# Fitting a nanobody to a UPF0102 protein

A methionine on one of the target's helices offers its long, flexible, nonpolar side chain to the starting nanobody, which gathers hydrophobic residues around it. The target is UPF0102 protein ERS852481_00458, from Lachnospiraceae.

Target sequence: MENEKNRRRTGTKYEKIAGEFLEKQGYRILEYNFRCRYAEIDIVAKDGEYLVFCEVKFRKTGGLSAALEAVSVPKQMRLSGAAVYYLMKNGCTEIPCRFDVIGIAGNKISLRKNVFEYCGDFGIV

Starting nanobody: QLQLVESGGGLVQAGGSLRLSCTASGRSVVMGWFRQGPGKEREFVALIYWRNGIQYYADSVKGRFTISRDNAKNTLYLQMNSLKSEDTAVYYCAALKRISPGMGFSQYWGKGTRVTVSS

The two are predicted to dock like this:
């Protein structure tokens, strides 16, 4: 419980750092820490015509390589679900969407665009 | 194009119940209900995810309304219990459908069904 509060506080710090970095890259921040029952989207932003759902990853050790490791499939599914909830609740239509990752290691920040495709649509059946 | 047809609206006394239905012409990733009272903006009521059945409710209806889906009939339901005059509104069925991989989503709306709760 105590560690969970510290983890959330730390994540908020790095999410603000990531948001400022994104603004320098031309993004417009719409919302921090969008939360639904099963997932949280760290940053919702616009990059040109794209509505972007951003994951912020911080690593104290392991450098940017560790911070930019691929998002696991279970996490991709949860983020996809949260993104759909955001779209439905906010009435967003026919807007191209994308998932980006911001990696933070020490004082270095790196952005990876379009790191996975939406995978919560099992309209597959 | 996804078509959504609502039914089940009507006049009901406060404390009463109604069940709304919405038949969809195809599949979507999430379906839900919104409502618009007189002179008000459209507001979220409830939604349900197609695949895993996870449900979300607006605080104003939590505990009184239940959203559900019949996958075989592509039909969405809203069971409304303990109705209040504040629930008077046109209720809209909505669905979110994926346009194509990497392109985003389109949201579709029904024409609405009127619910009037009298005291």
């Amino acid at each position: 419980m105590e560690n969970e509060k510290n983890r959330r506080r730390t994540g908020t710090k790095y999410e603000k750092i990531a948001g400022e970095f994104l603004e320098k890259q031309g993004y417009r921040i719409l919302e921090y820490n969008f939360r639904c029952r099963y997932a949280e989207i760290d940053i919702v932003a616009k990059d040109g015509e794209y509505l972007v759902f951003c994951e912020v990853k911080f690593r104290k050790t392991g450098g940017l390589s560790a911070a930019l490791e691929a998002v696991s499939v279970p996490k991709q599914m949860r983020l996809s679900g949260a993104a759909v909830y955001y779209l439905m609740k906010n009435g967003c239509t026919e807007i191209p969407c994308r998932f980006d990752v911001i990696g933070i290691a020490g004082n270095k920040i790196s952005l990876r665009k379009n790191v996975f495709e939406y995978c919560g649509d099992f309209g597959i059946v | 194009q996804l078509q959504l047809v609502e039914s089940g609206g009507g006049l009901v006394q406060a404390g009463g119940s109604l069940r709304l239905s919405c038949t969809a012409s195809g599949r979507s990733v999430v379906m839900g209900w919104f409502r618009q009272g007189p002179g008000k903006e459209r507001e979220f009521v409830a939604l349900i995810y197609w695949r895993n059945g996870i449900q979300y409710y607006a605080d104003s209806v939590k505990g009184r309304f239940t959203i559900s889906r019949d996958n075989a009939k592509n039909t969405l339901y809203l069971q409304m219990n303990s109705l209040k005059s504040e629930d008077t509104a046109v209720y809209y069925c909505a669905a979110l459908k994926r346009i194509s991989p990497g392109m985003g989503f389109s949201q579709y709306w029904g024409k609405g069904t009127r619910v009037t709760v009298s005291s």

That methionine is target Met88, and the site also takes in its helix neighbors Val84, Tyr85 and Leu87, along with nearby loops and strands. Numbering is sequential along each chain, with no antibody scheme. All structures and binding effects here are computed, and none is measured. Each variant is compared with the reference, the best design so far.

## Q107F

Q: What happens when binder Gln107, near the end of CDR3, becomes phenylalanine?

A: The variant is predicted to bind more weakly. Gln107 rests against target Thr93, and a rigid ring may fit that spot poorly. The variant cannot be placed reliably on the target, so this is only an inference.

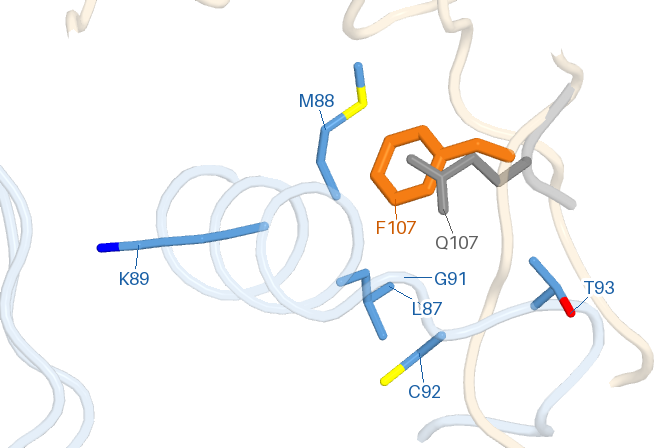
Q107F laid onto the reference pose, with the old side chain gray, the new one orange and target residues, including Met88 and Thr93, blue. Dashes in these pictures mark polar contacts in a single prediction; the discussion ignores those that don't recur across predictions.

## L47Y and G104A

Q: How does the binder fare with tyrosine for Leu47, just before CDR2, and alanine for Gly104 in CDR3?

A: The pair is expected to hurt greatly. Leu47 lies against target Tyr85 and Met88, while Gly104 only grazes target Ile95 and Cys97. Tyrosine may crowd the helix, but no dependable complex emerges and neither mutation is isolated.

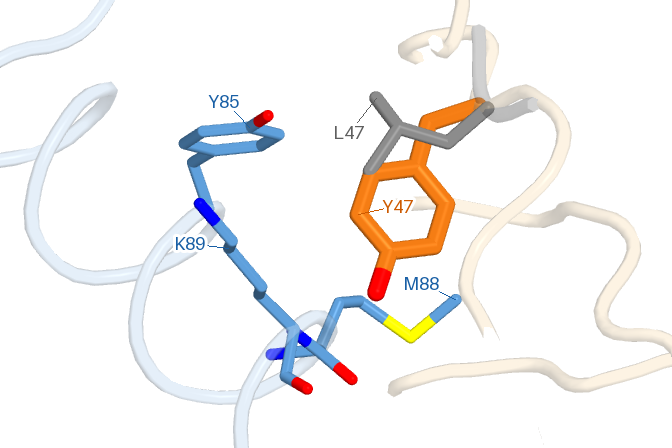
L47Y beside target Tyr85, Met88 and Lys89.

## I54W

Q: What does tryptophan do in place of binder Ile54, in CDR2?

A: Predicted binding is about the same, so the reference stays. Either side chain leans on target Tyr38, which binder Tyr56 now touches too. The extra aromatic surface apparently adds little.

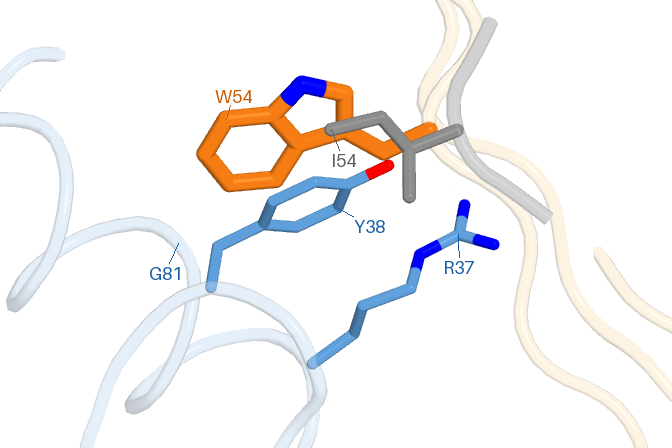
I54W with target Arg37, Tyr38 and Gly81.

## Y49R

Q: And if binder Tyr49, in CDR2, becomes arginine?

A: Weaker binding is predicted. Tyr49 lies on target Gly81 and Val84 and hydrogen-bonds to the Gly81 backbone. Glycine leaves a flat patch on a helix, which probably suits a ring better than a charged chain, though the variant's placement is uncertain.

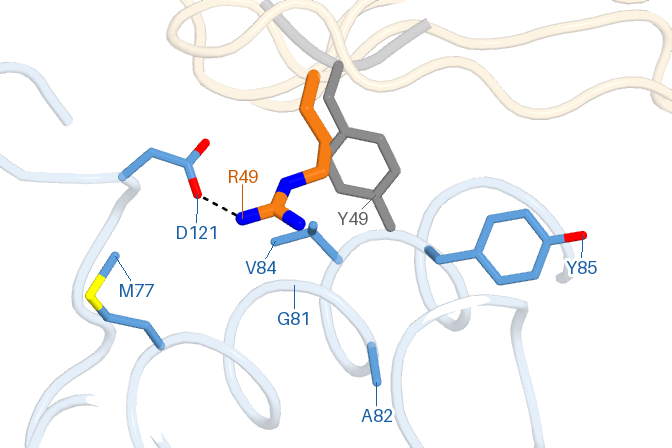
Y49R near target Gly81, Val84, Tyr85 and Asp121.

## V29Y

Q: What follows from enlarging binder Val29, in CDR1, to tyrosine?

A: This variant is predicted to bind much more weakly. Val29 meets target Val84 and Asp121, whereas tyrosine yields no trustworthy arrangement. There may be too little room for the ring.

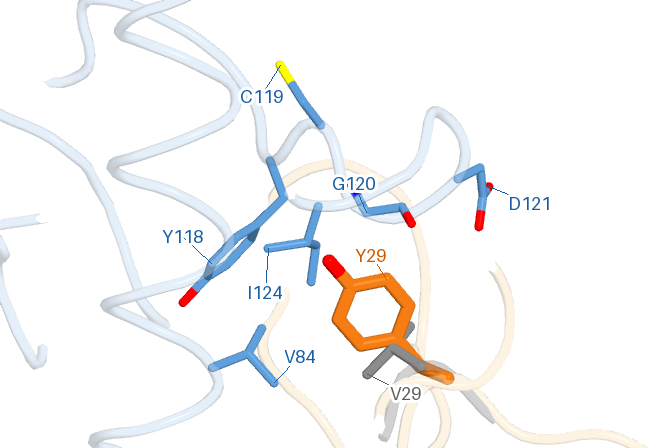
V29Y near target Val84, Tyr118 and Asp121.

## R51G and I99V

Q: What if binder Arg51 in CDR2 shrinks to glycine, and Ile99 in CDR3 to valine?

A: Little change is expected, and neither mutation is kept. Position 51 loses its contact with target Phe122, position 99 has no lasting contact either way, and binder Gln107 now reaches target Met88. The arginine's contact seems dispensable.

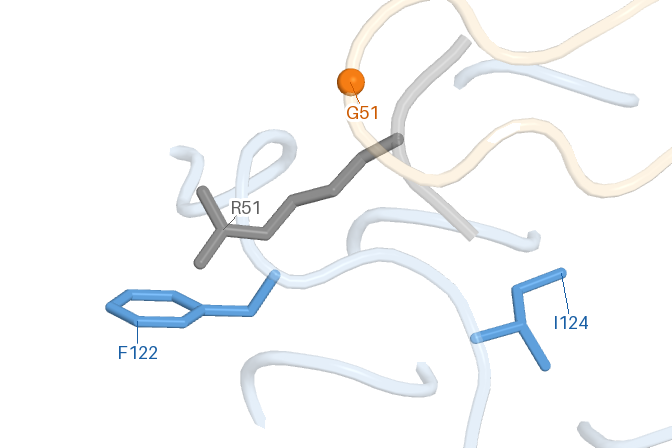
R51G beside target Phe122 and Ile124.

## G32R

Q: How does arginine do in place of Gly32, in the binder's framework?

A: It is expected to hurt badly. Gly32 lies just within reach of target Met88, and its lack of a side chain may leave room for the methionine. Arginine could fill that space, although no reliable structure confirms it.

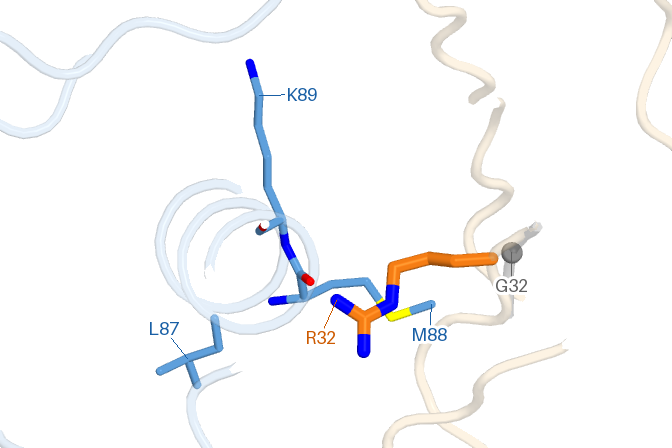
G32R laid onto the reference pose, with target Leu87, Met88 and Lys89.

## M31K and I54M

Q: What comes of lysine for binder Met31, at the end of CDR1, together with methionine for Ile54?

A: The variant is predicted to bind more weakly. In the reference, Met31 brushes target Met88 and Ile54 contacts target Tyr38; the new contacts are unresolved. Since position 54 tolerates tryptophan, suspicion falls on the lysine, whose charge may disturb the hydrophobic surroundings of position 31.

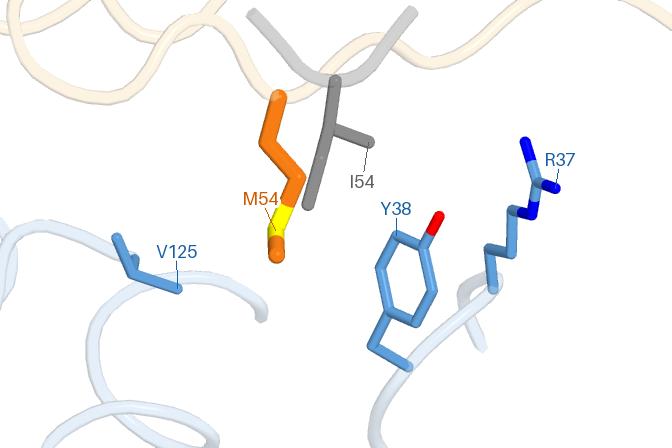
I54M with target Arg37, Tyr38 and Val125.

## R51S

Q: What happens with serine as the only change, at binder Arg51?

A: Modelled binding is essentially unchanged, as is the reference. Ser51 touches target Asp121 instead of Phe122, and binder Gln107 gains contact with target Gly91. Again, position 51 appears to need neither length nor charge.

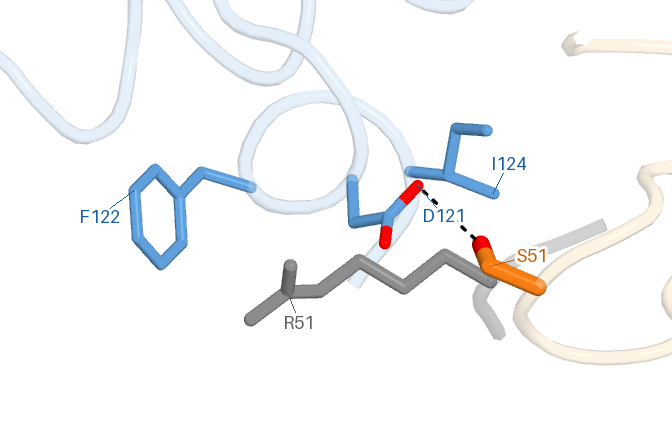
R51S near target Asp121, Phe122 and Ile124.

## A94L

Q: What about leucine for binder Ala94, at the base of CDR3?

A: The mutation is expected to hurt. Ala94 skims target Met88, and the leucine variant finds no convincing fit. Even nonpolar bulk may take up space that the methionine needs.

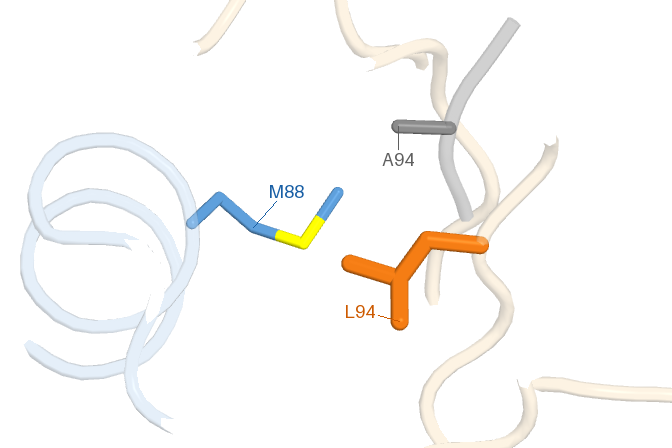
A94L beside target Met88.

## R51V and Y56V

Q: How does the binder respond to valine at both Arg51 and Tyr56, just after CDR2?

A: No real difference is predicted, so the starting design remains the reference. Val51 trades target Phe122 for Asp121. Val56 keeps target Tyr85 and gains Tyr38, but loses Cys36 and Arg37, including the hydrogen bond to the Arg37 backbone. A new contact between binder Phe44 and target Tyr85 may help compensate.

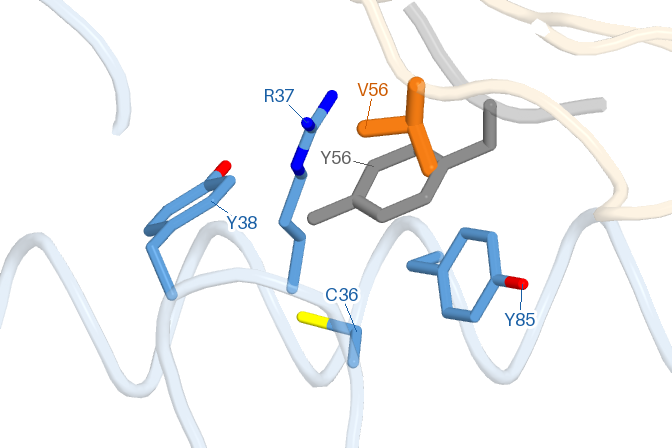
Y56V among target Cys36, Arg37, Tyr38 and Tyr85.

## S106K and Q107L

Q: What if binder Ser106 becomes lysine and Gln107 becomes leucine, both in CDR3?

A: The variant is predicted to bind more tightly and becomes the reference, carrying both mutations forward. Lys106 settles against target Glu94, which serine scarcely reaches. Leu107 keeps the contact with target Thr93, adds Met88 and Gly91, and hydrogen-bonds through its backbone to Thr93. Binder Arg98 loses its hydrogen bond to the target Tyr118 backbone.

Complementary charge and more nonpolar cover for the methionine are both plausible reasons, but their shares cannot be separated here.

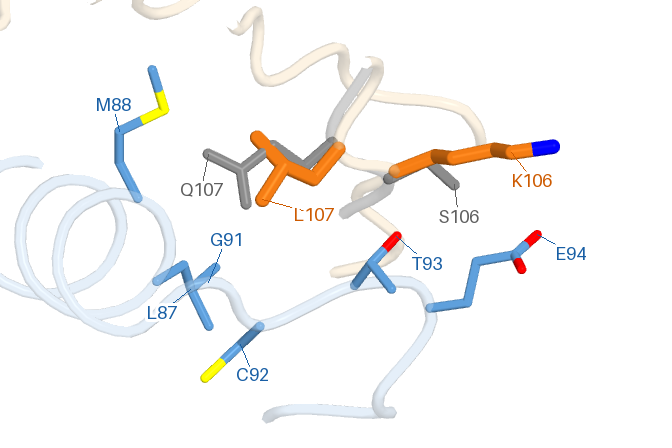
Q107L and S106K with target Met88, Gly91, Thr93 and Glu94.

## I54D

Q: What does a negative charge do at binder position 54, with aspartate for isoleucine?

A: It is expected to make little difference and is not kept. Asp54 stays against target Tyr38, hydrogen-bonds to it and forms a salt bridge with target Arg37. Binder Tyr49 and Arg51 gain contacts too, but binder Leu107 loses its hydrogen bond, and binder Phe105 switches backbone partner from target Glu94 to Ile95. New polar bonds may do little more than repay the cost of shedding water.

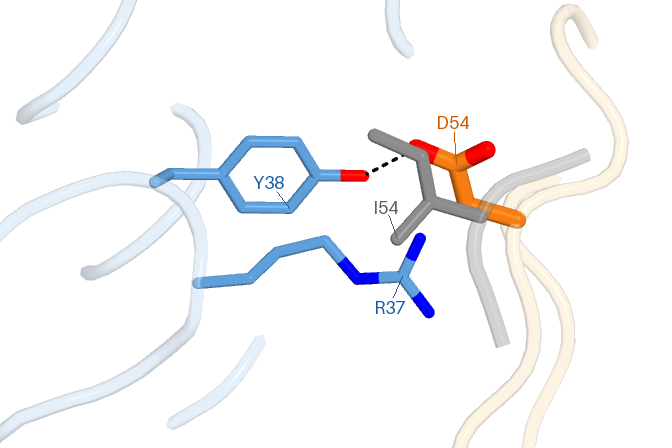
I54D beside target Arg37 and Tyr38.

## R98I and L107N

Q: How does the binder's CDR3 take isoleucine for Arg98 and asparagine for Leu107?

A: Much weaker binding is predicted. Ile98 preserves the contact with target Tyr118. Asn107 hydrogen-bonds to the target Cys92 backbone but gives up leucine's contacts with Met88, Gly91 and Thr93. That loss is the likelier cause, though R98I may contribute.

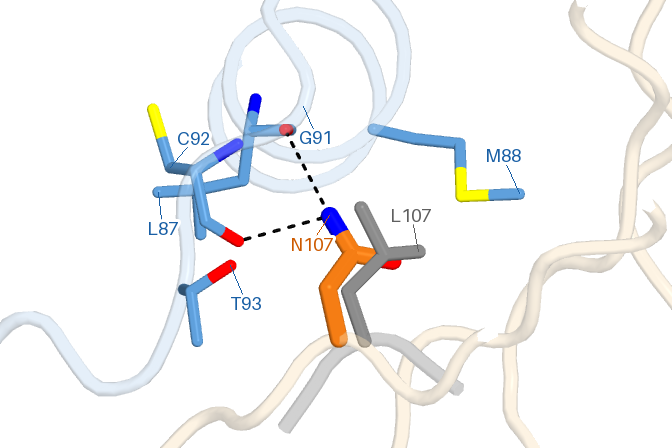
L107N near target Met88, Gly91, Cys92 and Thr93.

## G32A and M103D

Q: What results from alanine at binder Gly32 plus aspartate for Met103, in CDR3?

A: Together they are expected to hurt severely. Met103 nestles against target Cys97, Phe99 and Tyr118, whereas Asp103 hardly reaches target Ile95 and Pro96. The nanobody shifts, and its Leu107 loses the hydrogen bond to target Thr93. A carboxylate probably suits this nonpolar patch poorly. Ala32, like glycine, only grazes target Met88, but it cannot be cleared of blame.

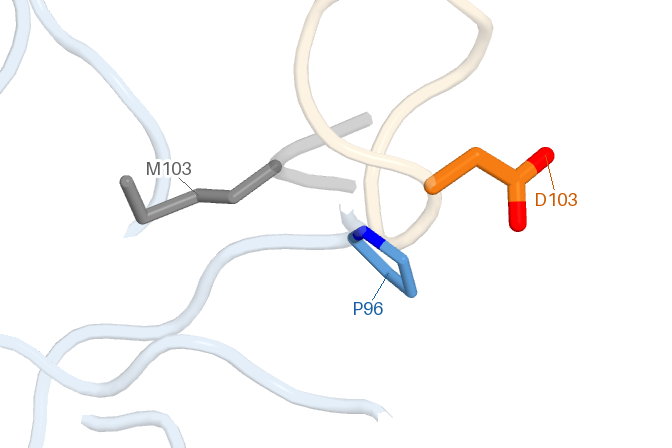
M103D near target Pro96, with the reference binder laid onto the new pose.

## G104R

Q: What happens when binder Gly104, in CDR3, becomes arginine?

A: The mutation is expected to help, and it joins the reference. Glycine has no persistent contact here, while Arg104 lies along target Glu94 and Pro96 and hydrogen-bonds to the Glu94 backbone. Its long stem and polar tip seem to suit this loop. Elsewhere, binder Arg51 gains a salt bridge with target Asp121, and binder Leu107 loses its packing against target Thr93.

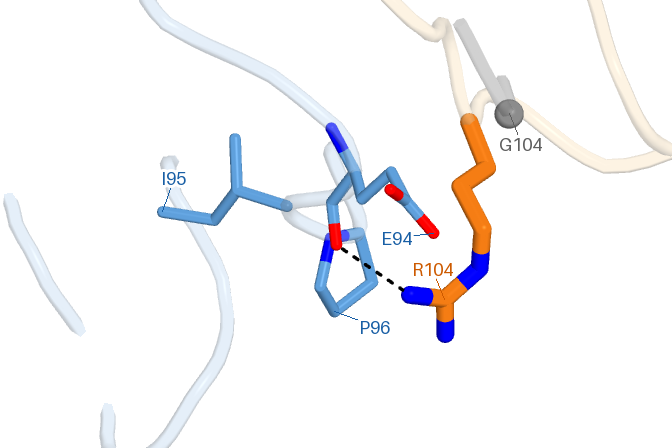
G104R with target Glu94, Ile95 and Pro96.

## Y56M and F105S

Q: What if binder Tyr56 becomes methionine and Phe105, in CDR3, becomes serine?

A: The variant is predicted to bind far more weakly. Ser105 hydrogen-bonds to the backbone of target Glu94 and Ile95 but loses the ring's contacts with Val84, Leu87 and Tyr118. Met56 keeps target Cys36 and Tyr85 and loses Arg37. Binder Arg98 and Met103 also lose contacts, while Val29 and Leu107 gain some. Because position 56 accepts valine in an earlier pair, the missing Phe105 ring is the stronger suspect.

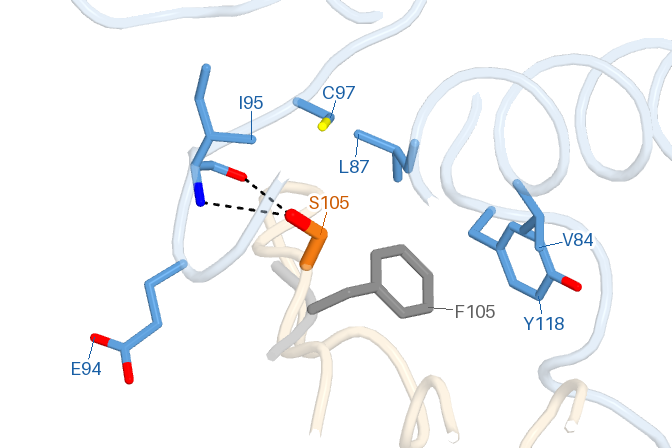
F105S among target Val84, Leu87, Glu94, Ile95 and Tyr118.

## L107G

Q: What is the effect of glycine in place of binder Leu107?

A: It is expected to hurt greatly. The backbone hydrogen bond to target Thr93 survives, but the contacts with target Met88 and Gly91 vanish, and binder Tyr56 loses its hydrogen bond to target Arg37. This single mutation suggests that the leucine side chain itself matters.

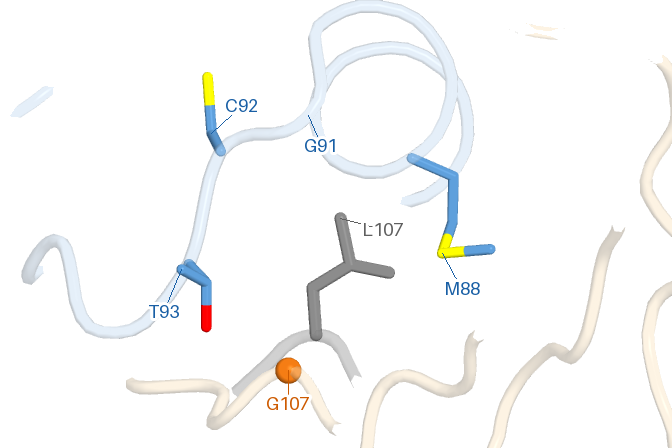
L107G near target Met88, Gly91, Cys92 and Thr93.

## G104R, S106K and Q107L together

The best design overall carries these three CDR3 mutations. It is predicted to bind much more tightly than the start, and its interface is modelled with confidence.

Final sequence: QLQLVESGGGLVQAGGSLRLSCTASGRSVVMGWFRQGPGKEREFVALIYWRNGIQYYADSVKGRFTISRDNAKNTLYLQMNSLKSEDTAVYYCAALKRISPGMRFKLYWGKGTRVTVSS

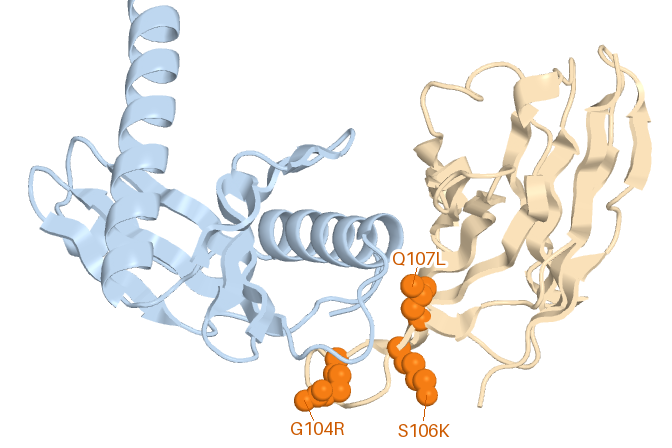
The whole final complex, with the target pale blue, the binder pale orange and the side chains changed by G104R, S106K and Q107L as orange spheres.

## What this target wants

The predictions favor a hydrophobic cradle for target Met88, formed by binder Val30, Phe34, Leu47 and Leu107. At position 107, leucine does best among the residues tried, probably by supplying nonpolar surface without a rigid ring. They also favor an aromatic binder Tyr49 over target Gly81, and appear to favor large nonpolar side chains at binder Met103 and Phe105, around target Tyr118.

Beside target Glu94, the favored binder residues are long and positive: Arg104 bonds to its backbone, and Lys106 forms a salt bridge with it in the final model. Binder positions 51 and 54 tolerate varied side chains with no predicted gain.

The predictions argue against bulky replacements at binder positions 29, 32 and 94, and possibly 47. They also discourage trading the nonpolar contacts of binder positions 103, 105 and 107 for polar groups, even where new hydrogen bonds appear.